Side-chain swaps in a nanobody designed against a DUF4176 protein

The target was a DUF4176 domain-containing protein from Bacillota: MEDFLPIGSVVLLKNANKKLMIYGRKQLQADTGRLWDYVGCLYPEGNISADYTYMFNHLDIAEVIFTGFKNEEEEKFQILLKSIVQKKPEESNG

The starting nanobody, numbered sequentially like the target, was: QVQLVESGGGLVQAGGSLRLSCAASGSIPEHNVMGWYRQAPGKQRELVAAINILGDILYADSVKGRFTLSRDNAKNTVYLQMNSLKPEDTAVYYCNVFTFEDYWGQGTQVTVSS

Computed backbone of the complex, before any changes:
């Protein structure tokens, strides 16, 4: 429904003091199959290792510190992102 | 590989209508965006309209209200209904399929005479 924040956006999550930079969107967590709105790395350290990769949803964001670059390419990508939805998971197989 | 087959271009008088179609075949990822770009001589290629598999659509401001993009997912085909055509709509129109890379049709000429 709402637009996703662009990559390069810097945010604070609820109940957190460490800033994150968004570098991925609409990605599956490998071990759970859960679909997350965002993947972030530590700000300003960057993507220093997989141990400091954070997956979260838009509703987990308390504050947007900086909104990333947005152009026509990003607008088109936004409509692709909207089509990526949580598939009916294995838990429905019973 | 994705292959795109375009049709429907041509010459039309200002105020007229044309309908473009583009059928995609090959290895098309499930989550894709299909649509149209256009390029007039001496200008950069610009987005006209794009549609995802759920029917969300992006239109360029210059065509809103005049052009309608639709999609038949079963046929991997998009249609661009172009109404109230203006001479400034004259361009080569390229079909596009986008996922993490772009696939392009060969283009179809649309010429709008005043």
């Amino acid at each position: 429904m709402e637009d996703f924040l662009p990559i390069g956006s810097v945010v604070l999550l609820k109940n957190a003091n460490k800033k994150l930079m968004i570098y991925g969107r609409k990605q599956l967590q490998a071990d759970t199959g859960r679909l997350w709105d965002y993947v972030g790395c530590l700000y300003p350290e960057g993507n220093i290792s997989a141990d400091y990769t954070y997956m979260f949803n838009h509703l987990d964001i308390a504050e947007v510190i900086f909104t990333g670059f947005k152009n026509e390419e990003e607008e088109k990508f936004q409509i692709l992102l909207k089509s990526i939805v949580q598939k009916k998971p294995e838990e429905s197989n019973g | 590989q994705v292959q795109l087959v375009e049709s429907g271009g041509g010459l039309v008088q200002a105020g007229g209508s044309l309908r473009l179609s583009c059928a995609a075949s090959g290895s098309i990822p499930e989550h894709n965006v299909m649509g149209w770009y256009r390029q007039a001589p001496g200008k950069q290629r610009e987005l006209v309209a794009a549609i995802n598999i759920l029917g969300d659509i992006l239109y360029a401001d210059s065509v809103k209200g005049r052009f309608t993009l639709s999609r038949d997912n079963a046929k991997n085909t998009v249609y661009l209904q172009m109404n109230s055509l203006k001479p400034e709509d004259t361009a080569v129109y390229y079909c596009n399929v986008f996922t993490f890379e772009d696939y392009w049709g060969q283009g179809t000429q649309v010429t709008v005479s005043s």

Every statement about binding came from a prediction, and the structures were likewise computed rather than measured.

1. Asn52His, in the binder's CDR2, was flagged as probably binding far more loosely than the starting design, the first incumbent. Asn52 had hydrogen-bonded to the backbone of target Ile79 and rested against Ile79 and Ser83. With histidine, the binder could not be placed reliably, perhaps because the larger ring could not reproduce that bond.

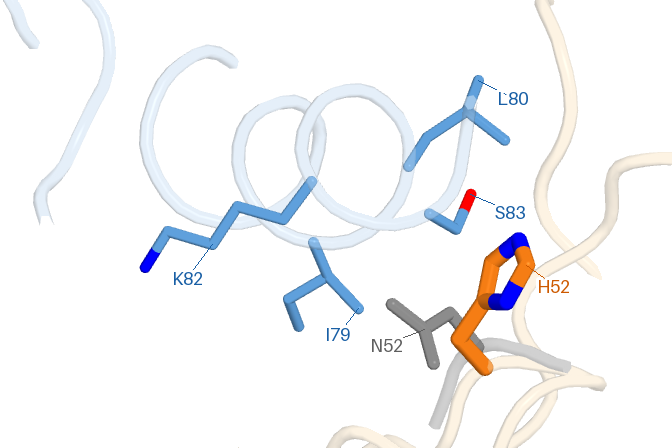
Asn52His near target Ile79, Leu80, Lys82 and Ser83, with the old side chain in gray, the new in orange and target residues in blue. Dashes in these pictures mark polar contacts in a single prediction; a bond that most other predictions lack is treated as absent in the text.

2. Ile51Asp in CDR2 and Phe98Asp in CDR3 together severely compromised predicted affinity. Ile51 had only grazed target Ile79, whereas Phe98 had lain against target Lys76, Phe77 and Leu80. No dependable complex emerged. Putting charges in place of two hydrophobic side chains was plausibly costly, though neither swap was isolated.

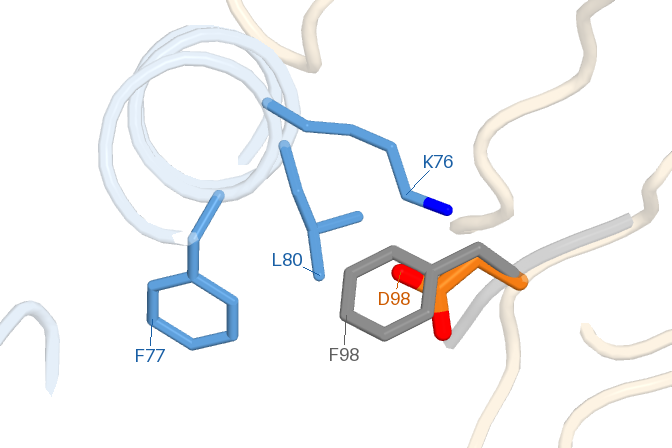
Phe98Asp, laid onto the earlier design's pose, with target Lys76, Phe77 and Leu80.

3. Ile53Met in CDR2 with Asp102Ser in CDR3 read as a probable loss of affinity. Ile53 had scarcely reached target Ser83, but Asp102 had formed a salt bridge with target Lys76. The variant's placement was uncertain. Serine cannot supply that negative charge, a likely but unproven cause.

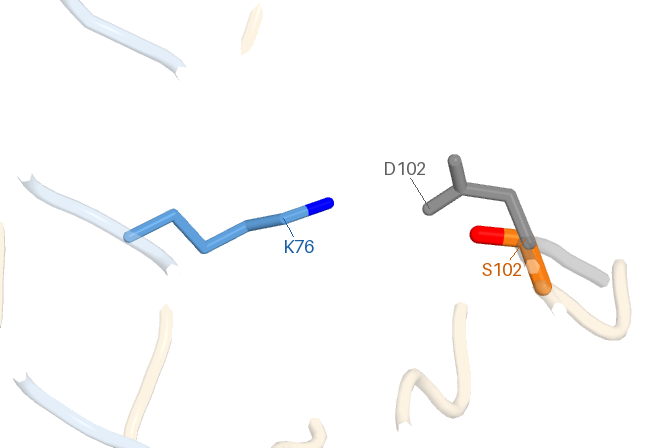
Asp102Ser beside target Lys76.

4. With Leu58Asn in CDR2, modelled binding worsened. Leu58 had covered target Glu75 and Ile79, and the asparagine variant found no trustworthy position. A small polar amide was presumably a poorer cover for Ile79 and the hydrocarbon part of Glu75.

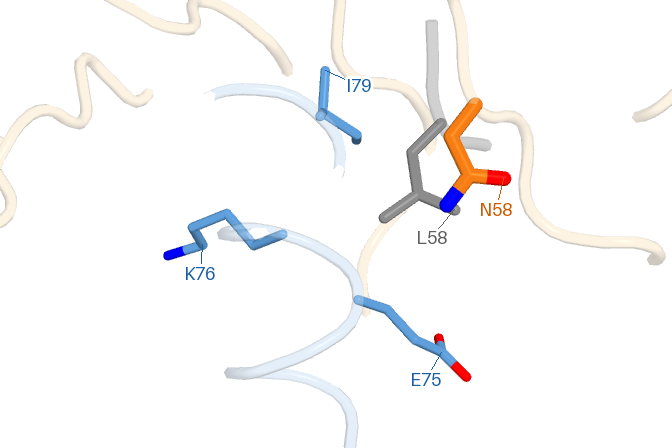
Leu58Asn with target Glu75, Lys76 and Ile79.

5. Set against the incumbent, the Asn52Leu variant was predicted to be far inferior, and its orientation was unresolved. Leucine approximates asparagine in size, but its side chain cannot hydrogen-bond to the backbone of target Ile79. Shape alone therefore seemed insufficient here.

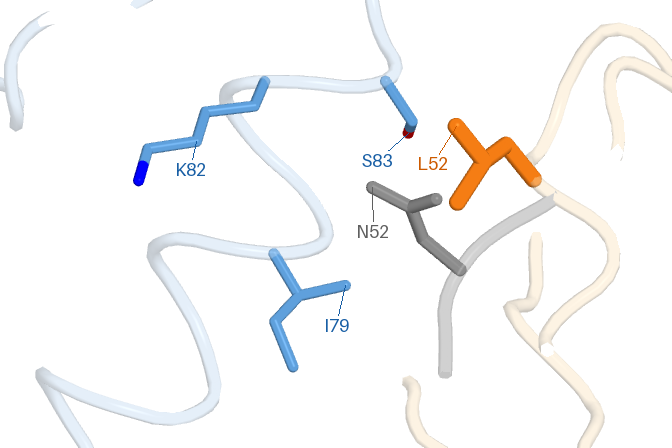
Asn52Leu with target Ile79, Lys82 and Ser83.

6. Phe98Tyr was flagged as probably tighter and became the incumbent. Tyrosine kept the ring's contacts with target Lys76 and Phe77, although the one with Leu80 dropped out of this model. Its hydroxyl made no identified bond, so the contacts did not explain the gain.

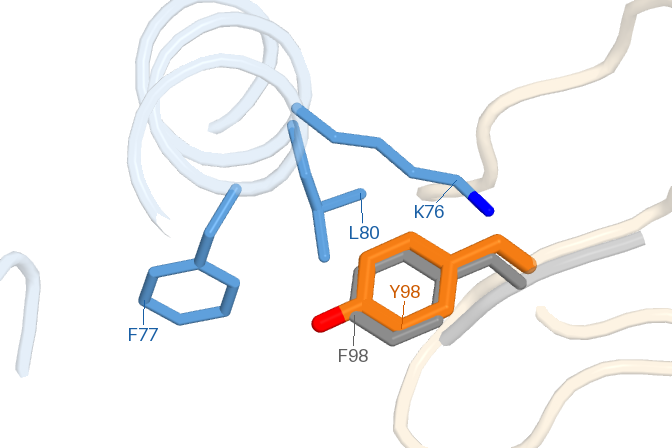
Phe98Tyr with target Lys76, Phe77 and Leu80.

7. The Asn52Ile swap sharply reduced expected affinity and left no credible binding geometry. Like histidine and leucine, the branched isoleucine proved a poor substitute. The position appeared to need a compact amide able to reach the backbone of target Ile79.

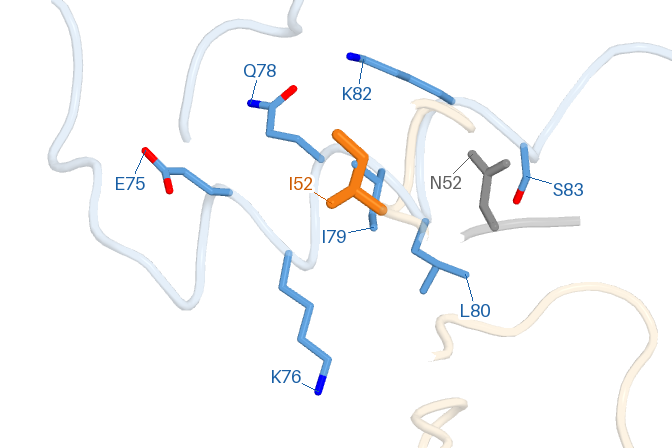
Asn52Ile, laid onto the earlier design's pose, with target residues including Ile79, Leu80, Lys82 and Ser83.

8. Val33Glu in CDR1 amounted to a large probable loss of affinity. Val33 had nestled against target Ile79 and Leu80, while the glutamate variant could not be docked with confidence. Burying a carboxylate against two aliphatic side chains would shed its water without offering a compensating partner.

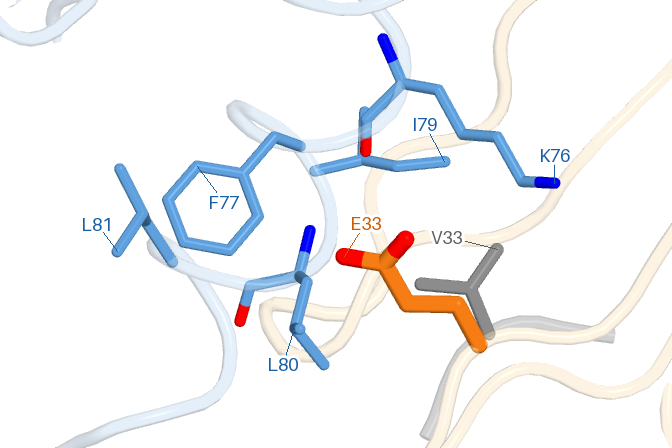
Val33Glu, laid onto the earlier design's pose, with target Lys76, Phe77, Ile79, Leu80 and Leu81.

9. For Val33Tyr with Tyr98Trp, predicted binding was much worse. The old residues had met target Ile79 and Leu80, and target Lys76 and Phe77, respectively, and the new pair gave no reliable arrangement. Both swaps added bulk against the same short stretch, suggesting crowding from either or both.

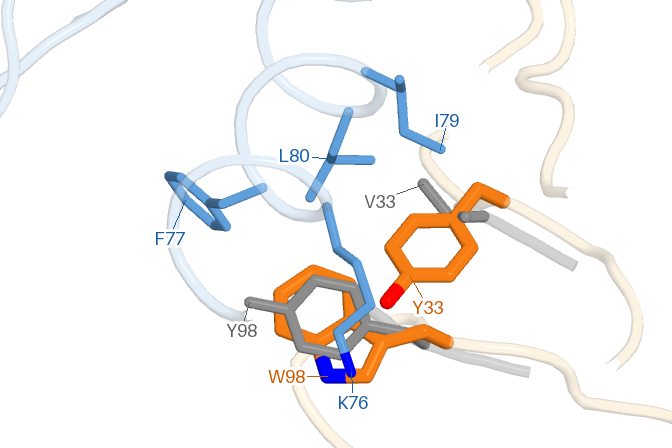
Val33Tyr and Tyr98Trp with target Lys76, Phe77, Ile79 and Leu80.

10. The variant combining His31Asn in CDR1 with Leu58Tyr was computed to be superior and became the incumbent. His31 had hydrogen-bonded to the backbone of target Ser83 and leaned on Ile84, whereas Asn31 only brushed these and Leu80. Binder Ile53 also eased away from Ser83. Tyr58 retained leucine's partners, target Glu75 and Ile79. Its broad ring may have covered them better, but the credit could not be divided between the swaps.

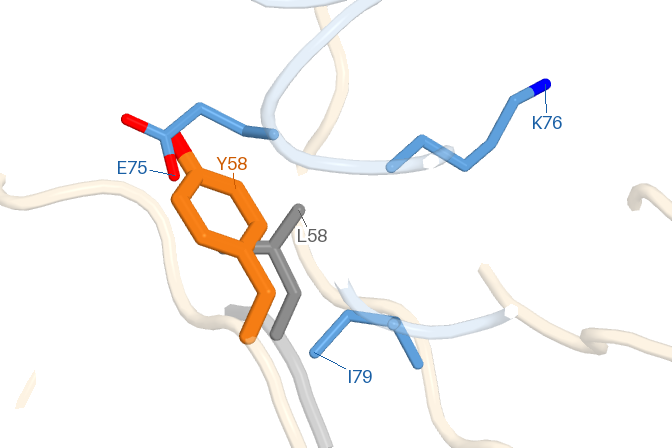
Leu58Tyr with target Glu75, Lys76 and Ile79.

11. Ile53Val with Tyr58Trp was flagged as probably indistinguishable from the incumbent, which was retained. Valine remained at the fringe of target Ser83, and tryptophan lay on target Glu75 and Ile79 as tyrosine had. Position 58 thus seemed to accommodate either large aromatic ring.

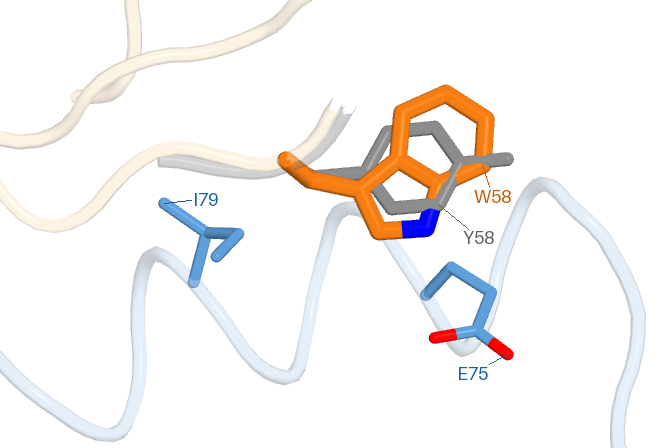
Tyr58Trp with target Glu75 and Ile79.

12. Asp56Asn in CDR2 and Tyr58Ile together lowered predicted affinity. Asn56 still touched target Lys82, Ile58 still met target Glu75 and Ile79, and binder Ile53 gained contact with target Ser83. The contacts alone did not account for the decline. Losing either the negative charge near Lys82 or the broad ring could have contributed.

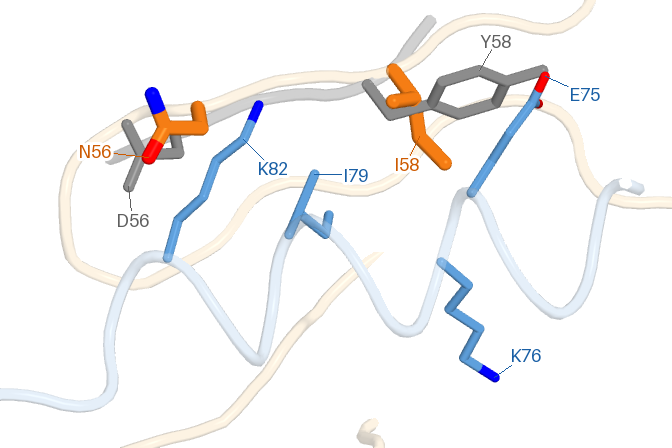
Tyr58Ile and Asp56Asn with target Glu75, Lys76, Ile79 and Lys82.

13. Ile51Pro with Ile57Thr, both in CDR2, read as a steep probable fall in affinity, with no well-defined complex. Each isoleucine had only skimmed target Ile79, so lost contact seemed an inadequate explanation. Proline restricts the backbone and might have distorted the segment carrying binder Asn52.

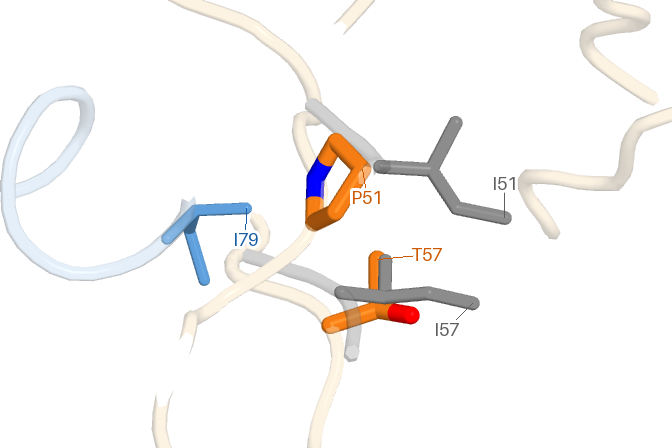
Ile51Pro and Ile57Thr, laid onto the earlier design's pose, with target Ile79.

14. With Ile53Pro and Asp102Thr, modelled binding worsened greatly. Pro53 stayed marginal to target Ser83, while Thr102 lost the salt bridge to target Lys76 and had no persistent partner. New bonds from binder Glu30 to target Lys87 and from binder Asn31 to Ser83 did not compensate. As in trial 3, the missing charge was a plausible cause, although proline may also have strained CDR2.

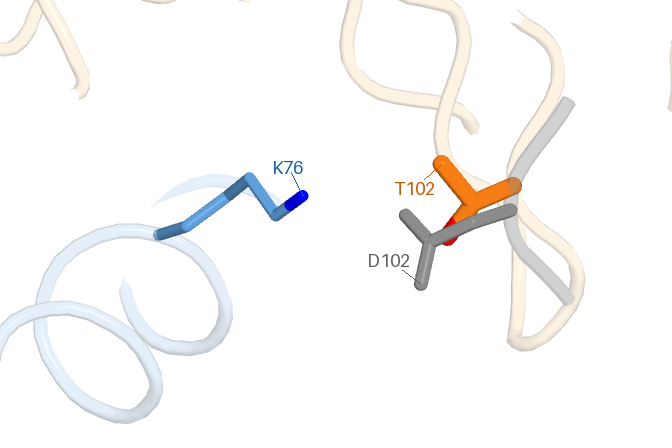
Asp102Thr beside target Lys76.

15. The variant carrying Ala50Val in CDR2 and Phe100Tyr in CDR3 was predicted to be superior and became the incumbent. Ala50 had hardly reached target Ile79, whereas valine pressed against both Ile79 and Lys76. Tyr100 kept phenylalanine's contacts with target Phe77 and Leu80, and binder Asn31 gained a hydrogen bond to target Ser83. Valine may have filled a small gap, though its contribution was not isolated.

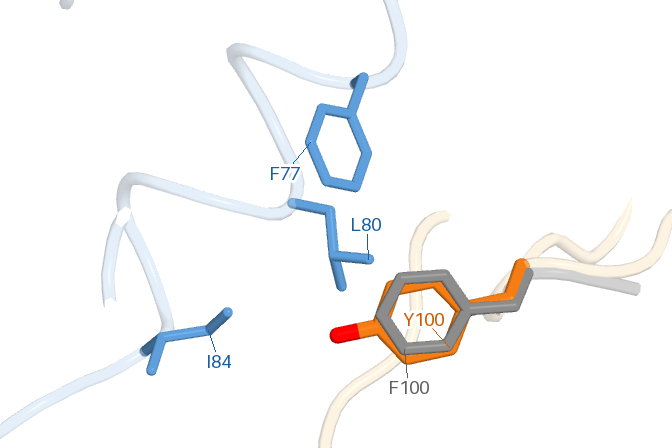
Phe100Tyr with target Phe77, Leu80 and Ile84.

16. Asn32Thr in CDR1 with Ile53Ser was flagged as probably binding much like the incumbent, and was not adopted. Threonine gave up a faint contact with target Leu80, serine remained peripheral to target Ser83, and binder Asn31 lay less closely against Ser83. Neither swapped position appeared to bear much of the interface.

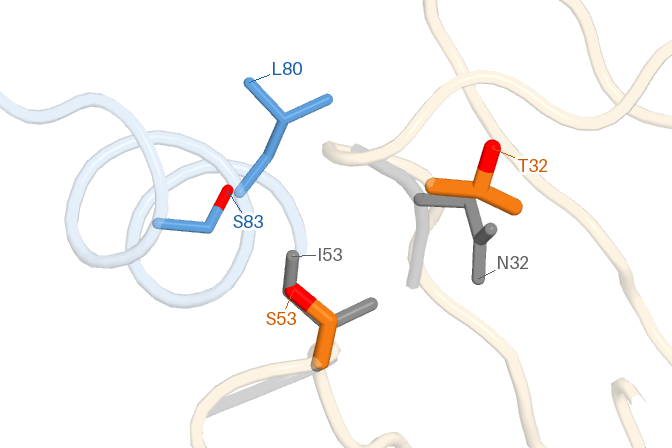
Ile53Ser and Asn32Thr with target Leu80 and Ser83.

The best design overall came from trial 15 and carried His31Asn, Ala50Val, Leu58Tyr, Phe98Tyr and Phe100Tyr. It was predicted to bind far better than the starting nanobody, through a confidently modelled interface.

Its sequence was: QVQLVESGGGLVQAGGSLRLSCAASGSIPENNVMGWYRQAPGKQRELVAVINILGDIYYADSVKGRFTLSRDNAKNTVYLQMNSLKPEDTAVYYCNVYTYEDYWGQGTQVTVSS

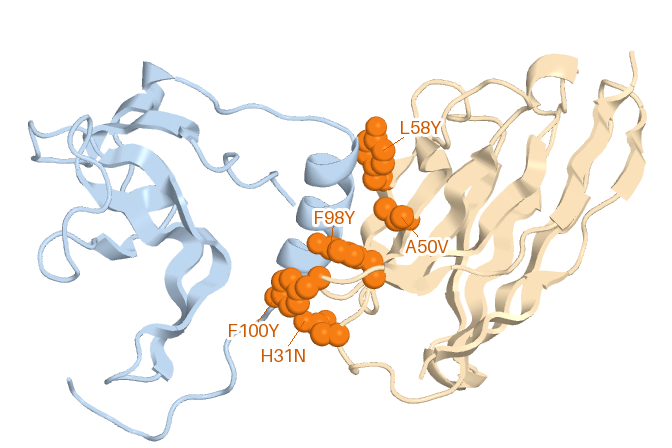
The final complex, with the target in pale blue, the binder in pale orange and side chains that differ from the start as orange spheres.

The predictions favored a binder that covered the target's helical surface from Glu72 to Ser83. On the binder, small hydrophobic Val33 and Val50 met target Ile79, an aromatic residue at 58 covered Glu75 and Ile79, and Tyr98 and Tyr100 both lay against Phe77 and Leu80. Polar anchors complemented this packing. Binder Asn52 bonded to the backbone of target Ile79, and Asn31 bonded to Ser83. Target Lys76 was held by a salt bridge from binder Asp102 and by hydrogen bonds from Tyr37 and Asn96, which were never varied.

The predictions argued most directly against replacing binder Asn52, placing a negative charge at 33 or putting a small polar residue at 58. Less certainly, because the swaps came in pairs, they disfavored removing the charge at 56 or 102, introducing aspartate at 51 or 98, enlarging 33 and 98 together, and placing proline in CDR2. Positions 32 and 53 appeared to tolerate modest changes.